The target, an M67 family metallopeptidase from Thermococcus (possibly a single domain): MRLVIRQDDLKEIIKMTERSAVEVCGFLFGRREGNDFIVEEIRFIPNRLNSPTAFEMEPLEMVKAIDGAEERGLGVVGIFHSHLKCPPRPSGRDLKGMRLWPVVWLIVTSKGEVRAWILKEGKVEAVEVEDEVDSVRGDIEELAKSVRRGMFNGGGTEKELEELRIEAHAQRELD

The starting nanobody, numbered sequentially rather than by an antibody scheme: DVQLVESGGGLVQPGGSLRLSCAASESIASIIMLAWYRQGPGEQRELVAVIINPRSLSYADSVKGRFTISRDNAKNMVYLLMSNLRPEDTAVYYCNRARKSPWGQGTQVTVSS

In silico complex, binder last:
């Protein structure tokens, strides 16, 4: 299972994260092809909280963005947001959102770290992030030119994944 | 597909109130995003109000403070309470969800002195 995103789009998310004093957030629009989530368009949505430690996408802007993407034949394949001082792992707040939005969650840090996650069968799983110049399916010619770097491979250790499951459980009980 | 049927429109005087209703053919309890749109004469359809599960609300600036969106999952209904209506609120009103159902016929609201 992997998230396939154009290199320029990923760079833009990282750049906006580095420039912002608050969490940035938005949508990854595209389509699913087998086990691949293909990002064709990114859209920044205003963070209603204007907070360095939390985000909430502005609801009116969320619907406008989704409506526009649907007119272009695209669906929501992911949600992205930034962590300014935390690792690129889902927080308790993120886990609540992942239950409501069971899509890929892309987390970018102010240091340029990138990790992706999905909630599947009640468990948080790492999603591989692949950045490509101009290929949805990883065209062999374009893939040979691409550099799978800038971000480490999105894969938590078994311990990290277990810790995330424990945090998800604890957060549900606090709610 | 979930079918959404709007009702409750009518002719009202400026300053009046109406409550629009949207009946869903299937349960809305699991529908994350529900919204009201409107389309005035010769205009494009515009988003008016949004309710996102569990309780996030947002409104277009033109209706903020006058319109209230709500949902009743037990009755399978979405509502739009419109107060202090103005002539520029005259439109056909539609409800829908983020992963669009086919548009219904809508319900006509006419604000005329």

The site was a largely helical surface of the target. Pro59, Leu60, Met62, Val63, Ile66, Leu100 and Trp101 formed a hydrophobic patch, bordered by Arg48, Glu56 and Glu58 in loops and by Asp67 and Glu70 on a helix. The nanobody covered it with all three CDRs and with framework residues Tyr37 and Leu47. All structures and outcomes here came from a prediction model, and none was verified experimentally. Each design was built on the incumbent, the best so far, and compared with it. Replacements always refer to the binder.

The first design was I52K+S58F+R99V. Binder Ile52 lay against target Pro59 and Met62, Ser58 hydrogen-bonded to Glu58 while touching Pro59 and Leu60, and Arg99 grazed Glu70. Predicted affinity fell sharply, and no reliable pose emerged. A charge on the hydrophobic patch or a ring in place of the serine hydroxyl could each have been responsible.

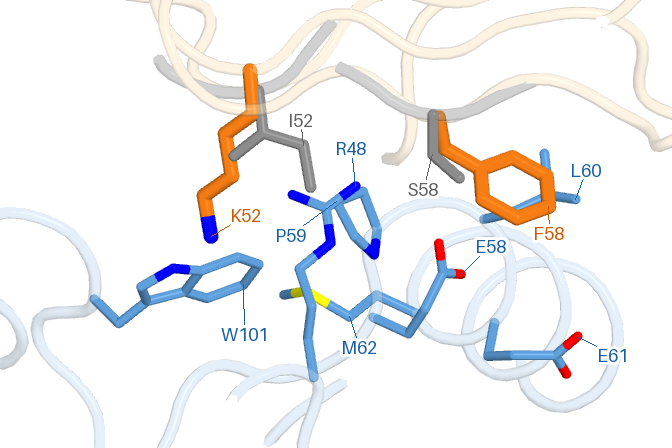
S58F and I52K near target Glu58, Pro59, Leu60 and Met62, overlaid on the earlier pose, with old side chains gray, new ones orange and target residues blue. These views use one predicted model apiece and draw its polar contacts as dashes; the discussion ignores those that don't recur across predictions.

M33I+R99G changed the binder's Met33, which rested on target Met62, Val63, Ile66 and Trp101, and its peripheral Arg99. The pair was predicted to be neutral. Ile33 reached only Val63 and Trp101, while the Gly99 backbone hydrogen-bonded to Asp67, so a loss and a gain may have cancelled.

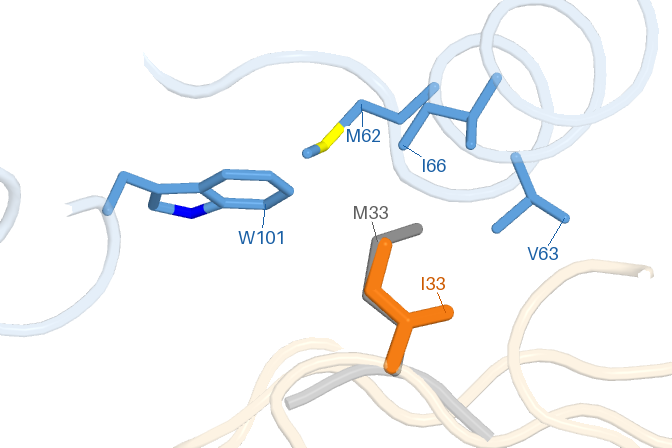
M33I beside target Met62, Val63, Ile66 and Trp101.

M33R+P54A replaced the same methionine along with Pro54, which only brushed target Leu100. This was a much poorer predicted binder, with no trustworthy placement. Burying arginine among nonpolar side chains was the likelier cause, although losing proline may also have loosened CDR2.

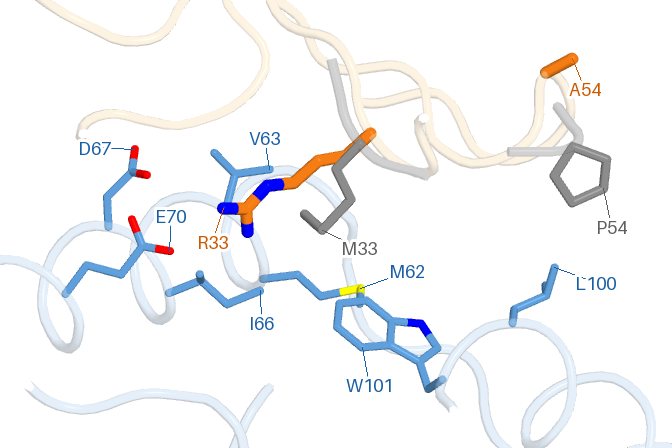
M33R and P54A with target Met62, Val63, Ile66, Leu100 and Trp101.

M33I+I52V altered both binder residues that touched target Met62, the second of which also met Pro59. Predicted affinity rose, and this design became the incumbent. Ile33 contacted Val63 and Trp101, Val52 kept both its partners, and binder Ser56 gained a hydrogen bond to Arg48. The shorter side chains may have let CDR2 settle closer, though neither replacement was tested alone.

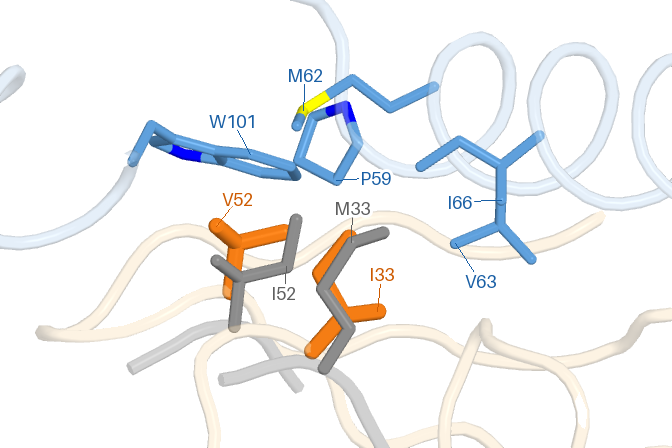
M33I and I52V against target Pro59, Met62, Val63 and Trp101.

Next came L57F+S58T+K100N. The binder's Leu57 backbone bonded to target Arg48 and Ser58 to Glu58, while Lys100 now lay against Glu70 and bonded to it through its backbone. The combination was predicted to be strongly deleterious. Both backbone bonds survived, but Thr58 lacked the bond to Glu58, and binder Val50 lost Leu60, although Ile33 gained Met62. Threonine's extra methyl may have turned its hydroxyl away from the carboxylate.

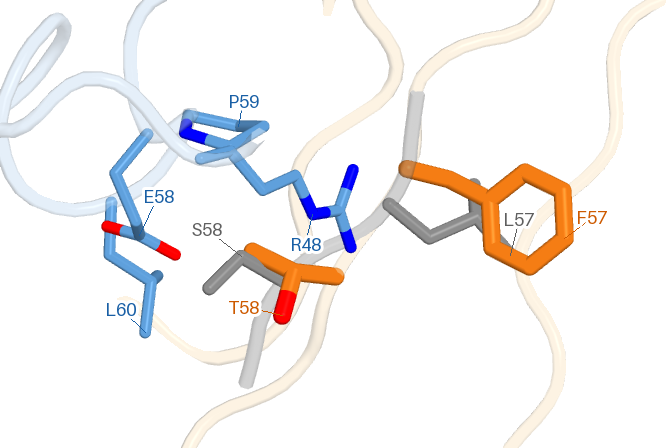
S58T and L57F near target Arg48, Glu58, Pro59 and Leu60.

S56N+S58H exchanged two binder serines, Ser56 hydrogen-bonded to target Arg48 and Glu56, and Ser58 to Glu58. Predicted affinity dropped steeply, and the model could not place the nanobody with confidence. Both new side chains can form hydrogen bonds, which suggested that serine's short reach mattered as well as its polarity.

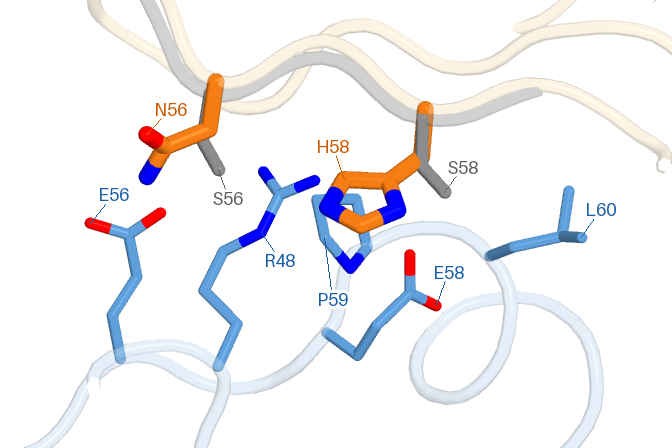
S56N and S58H near target Arg48, Glu56 and Glu58, overlaid on the earlier pose.

In I32Y+V52Y, tyrosines replaced binder Ile32, which leaned on target Leu100 and Trp101, and Val52, on Pro59 and Met62. Predicted affinity was essentially unchanged. Tyr32 kept only Leu100, while Tyr52 kept both partners and hydrogen-bonded to Trp101. Elsewhere, Ile33 lost Val63 and Lys100 lost Glu70. There was evidently room for rings, but the new bond was perhaps offset by these losses.

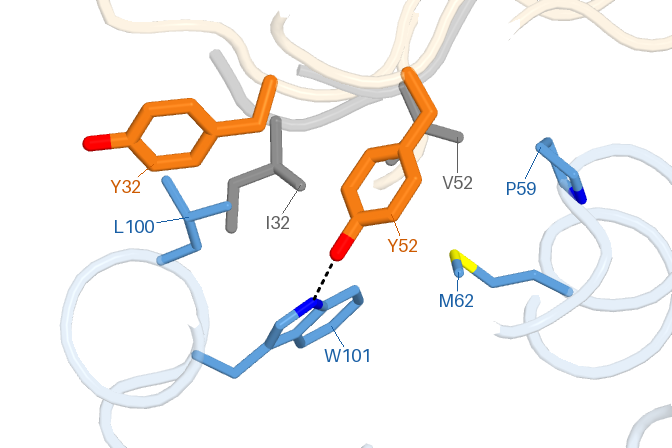
V52Y and I32Y with target Pro59, Met62, Leu100 and Trp101.

S56A+S58I removed the two binder hydroxyls that bonded to target Arg48, Glu56 and Glu58. The result was a far poorer predicted binder with an uncertain pose. Nonpolar side chains probably left this charged rim without suitable partners.

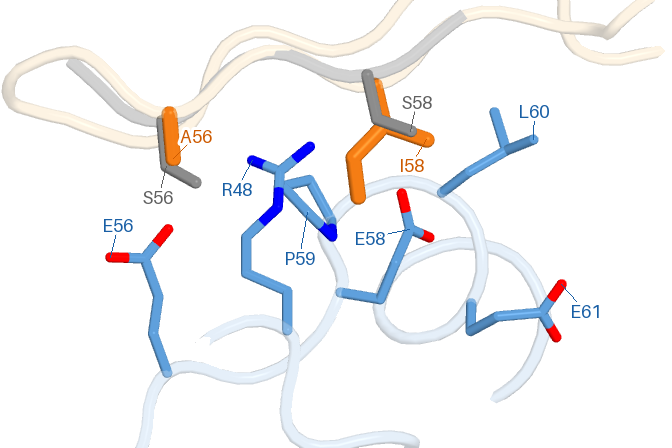
S58I and S56A near target Arg48, Glu56 and Glu58, overlaid on the earlier pose.

A98V+R99H acted on CDR3, where Ala98 touched target Val63 and Arg99 skimmed Glu70. The predicted effect was neutral. Val98 reached Ile66 as well as Val63, and His99 made only glancing contact with Ile66 and Glu70. The added packing was apparently too modest to matter.

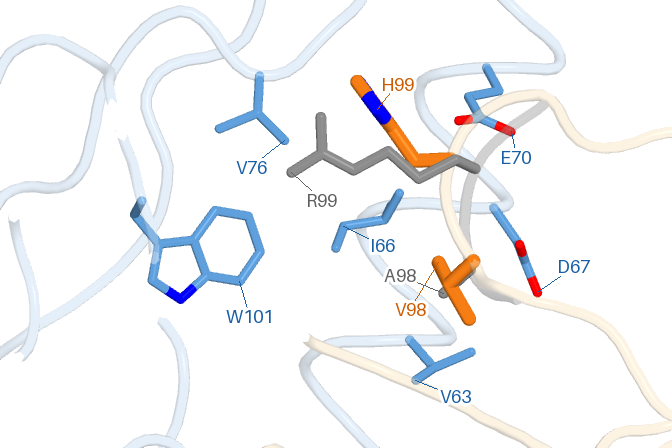
A98V and R99H beside target Val63, Ile66 and Glu70.

I32V+Y59G shortened binder Ile32, on target Leu100 and Trp101, and stripped the ring from Tyr59, which scarcely met Leu60. Predicted affinity fell a long way, and no dependable pose remained. The contacts did not explain so large a loss, but glycine may have destabilized the strand carrying binder Ser58.

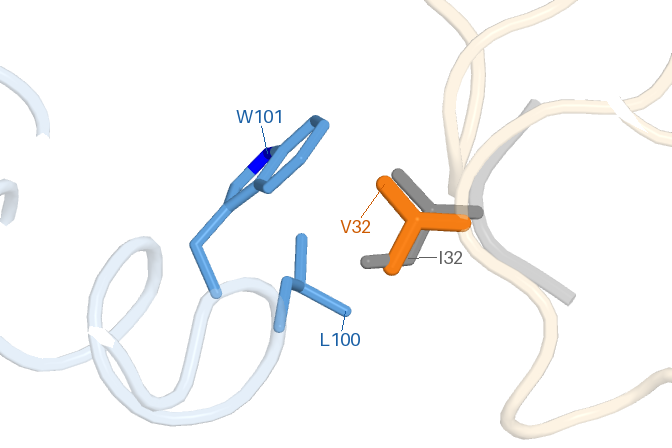
I32V next to target Leu100 and Trp101.

I32V+R99Y paired the same shortening with a replacement of binder Arg99, at the fringe of target Glu70. This design was predicted to bind about as well as the incumbent. Val32 retained Leu100 and Trp101, and Tyr99 lay on Ile66 and Val76. With valine tolerated here, Y59G became the main suspect in the preceding design.

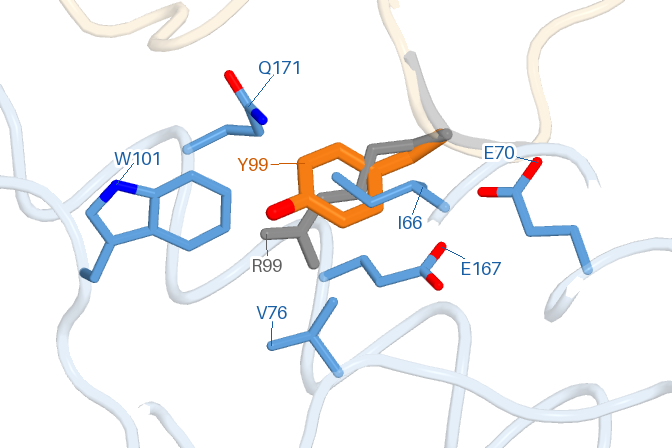
R99Y near target Ile66, Glu70 and Val76, with the old binder overlaid on the new pose.

S56F+K100N replaced binder Ser56, the partner of target Arg48 and Glu56, and Lys100, which lay along Glu70. The pair was predicted to be highly deleterious. Phe56 pressed against Glu56 but made neither hydrogen bond, whereas Asn100 preserved the backbone bond to Glu70. Trading two polar bonds for a ring beside a carboxylate was the more plausible cost.

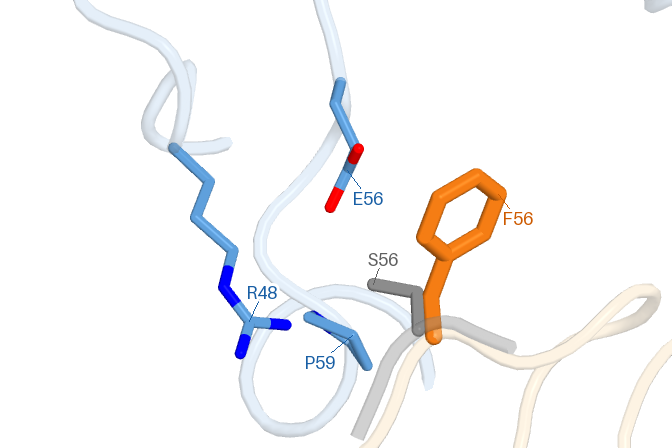
S56F with target Arg48, Glu56 and Pro59.

S56N+S58T put small polar residues in place of the binder serines facing target Arg48, Glu56 and Glu58. Predicted affinity again fell heavily, leaving no credible pose. Even conservative replacements seemed unable to reproduce the geometry of the serine pair.

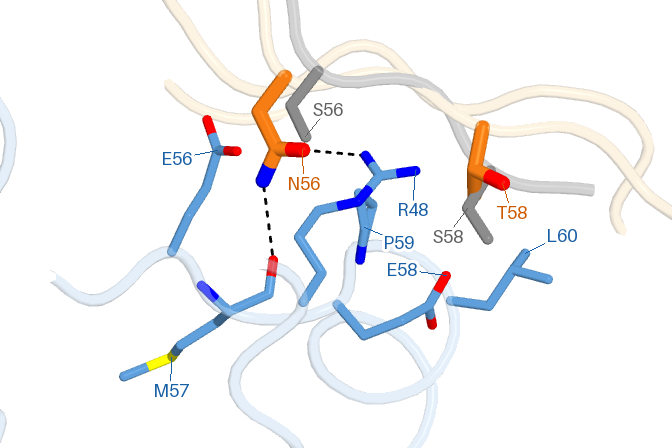
S56N and S58T facing target Arg48, Glu56 and Glu58.

N53V+K100R changed binder Asn53, barely in reach of target Leu100, and Lys100, on Glu70. It made no appreciable difference to predicted affinity. Val53 packed against Leu100, and Arg100 formed a salt bridge with Asp67 while keeping the backbone bond to Glu70. The Arg99 backbone also bonded to Glu70, but Ile33 lost Val63. Polar gains at an exposed edge may be worth little because water competes for them.

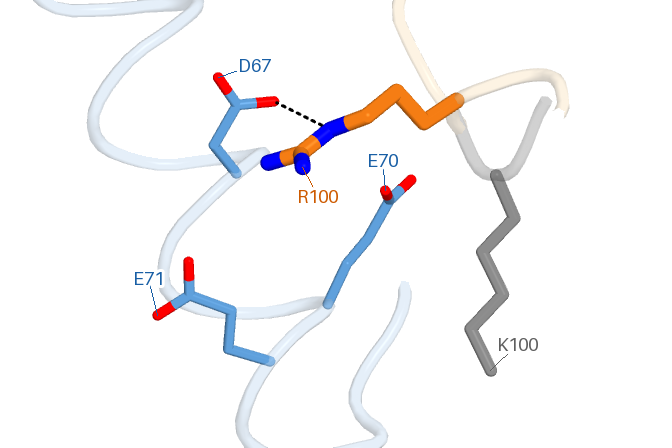
K100R near target Asp67, Glu70 and Glu71.

I32P+N53G replaced two binder residues near target Leu100: Ile32, which also touched Trp101, and the marginal Asn53. This was a better predicted binder and took over as incumbent, carrying Ile33 and Val52 with it. Pro32 kept both partners, Gly53 remained marginal, and Ile33 gained Met62. Proline may have stiffened CDR1, or glycine eased the CDR2 turn, but their effects could not be separated.

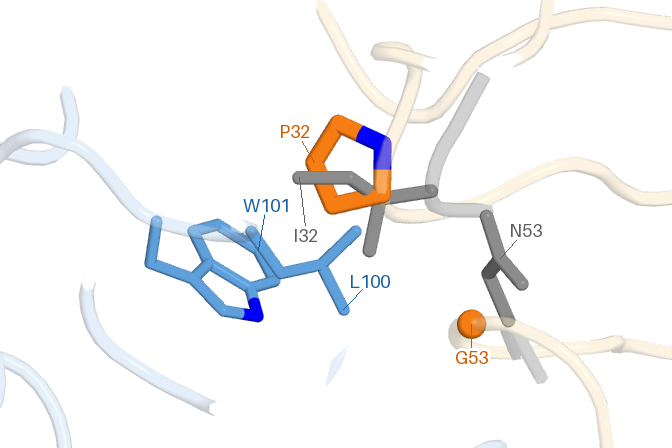
I32P and N53G by target Leu100 and Trp101.

I33F+K100N changed binder Ile33, now on target Met62, Val63 and Trp101, and Lys100, whose backbone bonded to Glu70. The design was predicted to be neutral. Phe33 added Ile66, and Asn100 touched Glu70 without the bond. The patch seemed to accept hydrophobic residues of several sizes, and the tolerance of K100N here pointed toward the CDR2 replacements in the two earlier designs containing it.

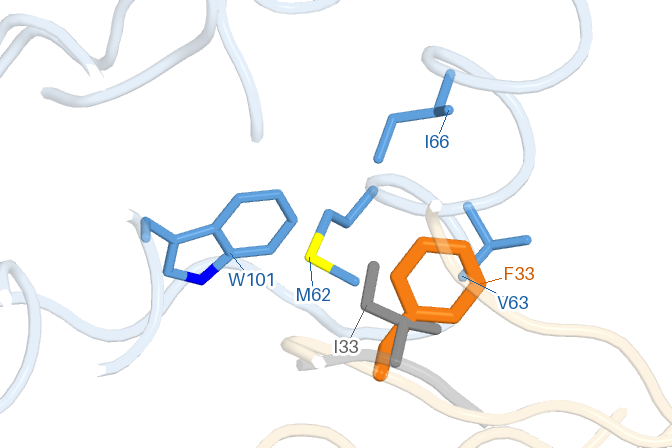
I33F among target Met62, Val63, Ile66 and Trp101.

S56D+A98L replaced binder Ser56, bonded in this incumbent to target Glu56, and Ala98, now touching Ile66. Predicted affinity fell. Leu98 still met Ile66, but Asp56 brought its negative charge close to Glu56, so repulsion in place of a hydrogen bond was the likely reason.

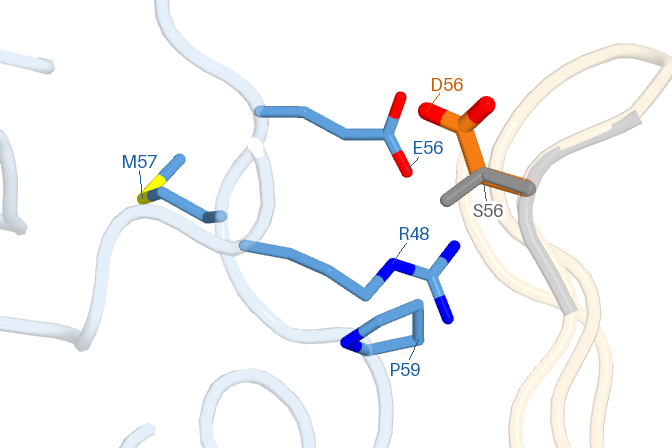
S56D near target Arg48 and Glu56.

L57V+A98P+R99G changed binder Leu57, backbone-bonded to target Arg48, Ala98, on Ile66, and Arg99, hardly touching Glu70. The set was predicted to be beneficial and became the incumbent. Val57 kept its bond, Pro98 covered Val63 and Ile66, and the Gly99 backbone bonded to Asp67. Binder Ile33 also gained Ile66, and Tyr37 gained Val63. R99G had made the same bond in an earlier neutral design, so the gain may have depended on proline and glycine shaping CDR3 together, though a contribution from L57V could not be excluded.

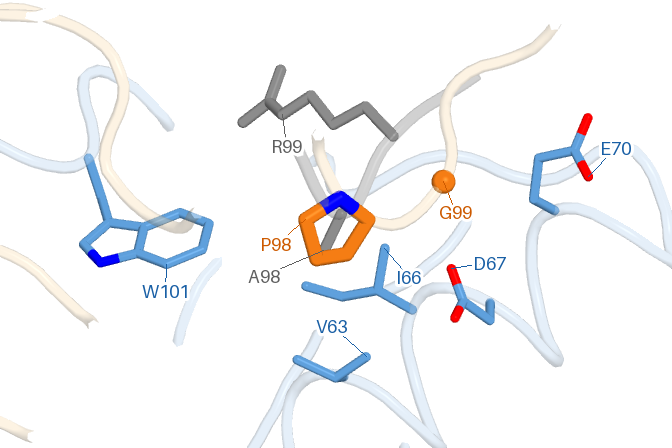
A98P and R99G against target Val63, Ile66 and Asp67.

That design was the best overall. It carried I32P+M33I+I52V+N53G+L57V+A98P+R99G, had a confidently modelled interface, and was a far better predicted binder than the starting nanobody.

Its sequence: DVQLVESGGGLVQPGGSLRLSCAASESIASIPILAWYRQGPGEQRELVAVIVGPRSVSYADSVKGRFTISRDNAKNMVYLLMSNLRPEDTAVYYCNRPGKSPWGQGTQVTVSS

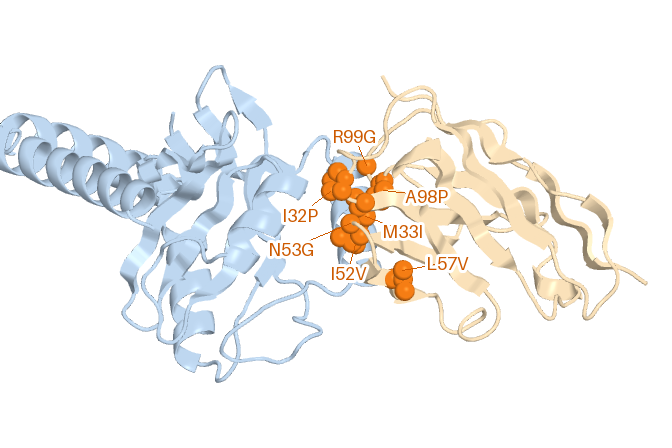
The final complex, with the target pale blue, the binder pale orange and side chains differing from the start as orange spheres.

The predictions favored close, nonpolar coverage of the target's hydrophobic patch. Binder Pro32 lay on Leu100 and Trp101, and Ile33 spanned Met62, Val63, Ile66 and Trp101. Leu47, Val50 and Val52 together covered Pro59, Leu60, Met62 and Val63, while Pro98 met Val63 and Ile66. Aromatic rings at binder positions 32, 33 and 52 were tolerated without predicted gain.

At the charged rim, the predictions favored small side chains and backbone hydrogen bonds: binder Ser56 to target Arg48 and Glu56, Ser58 to Glu58, and the backbone of position 57 to Arg48. On the helix, target Asp67 took hydrogen bonds from Tyr37 and the Gly99 backbone, while the side chains at binder positions 99 and 100 appeared flexible in identity.

The predictions argued most consistently against replacing binder Ser56 or Ser58, since every design that did so was a poorer predicted binder, though always with another replacement present. They also disfavored designs with positive charges at binder positions 33 or 52, an acid facing target Glu56, or glycine in place of binder Tyr59.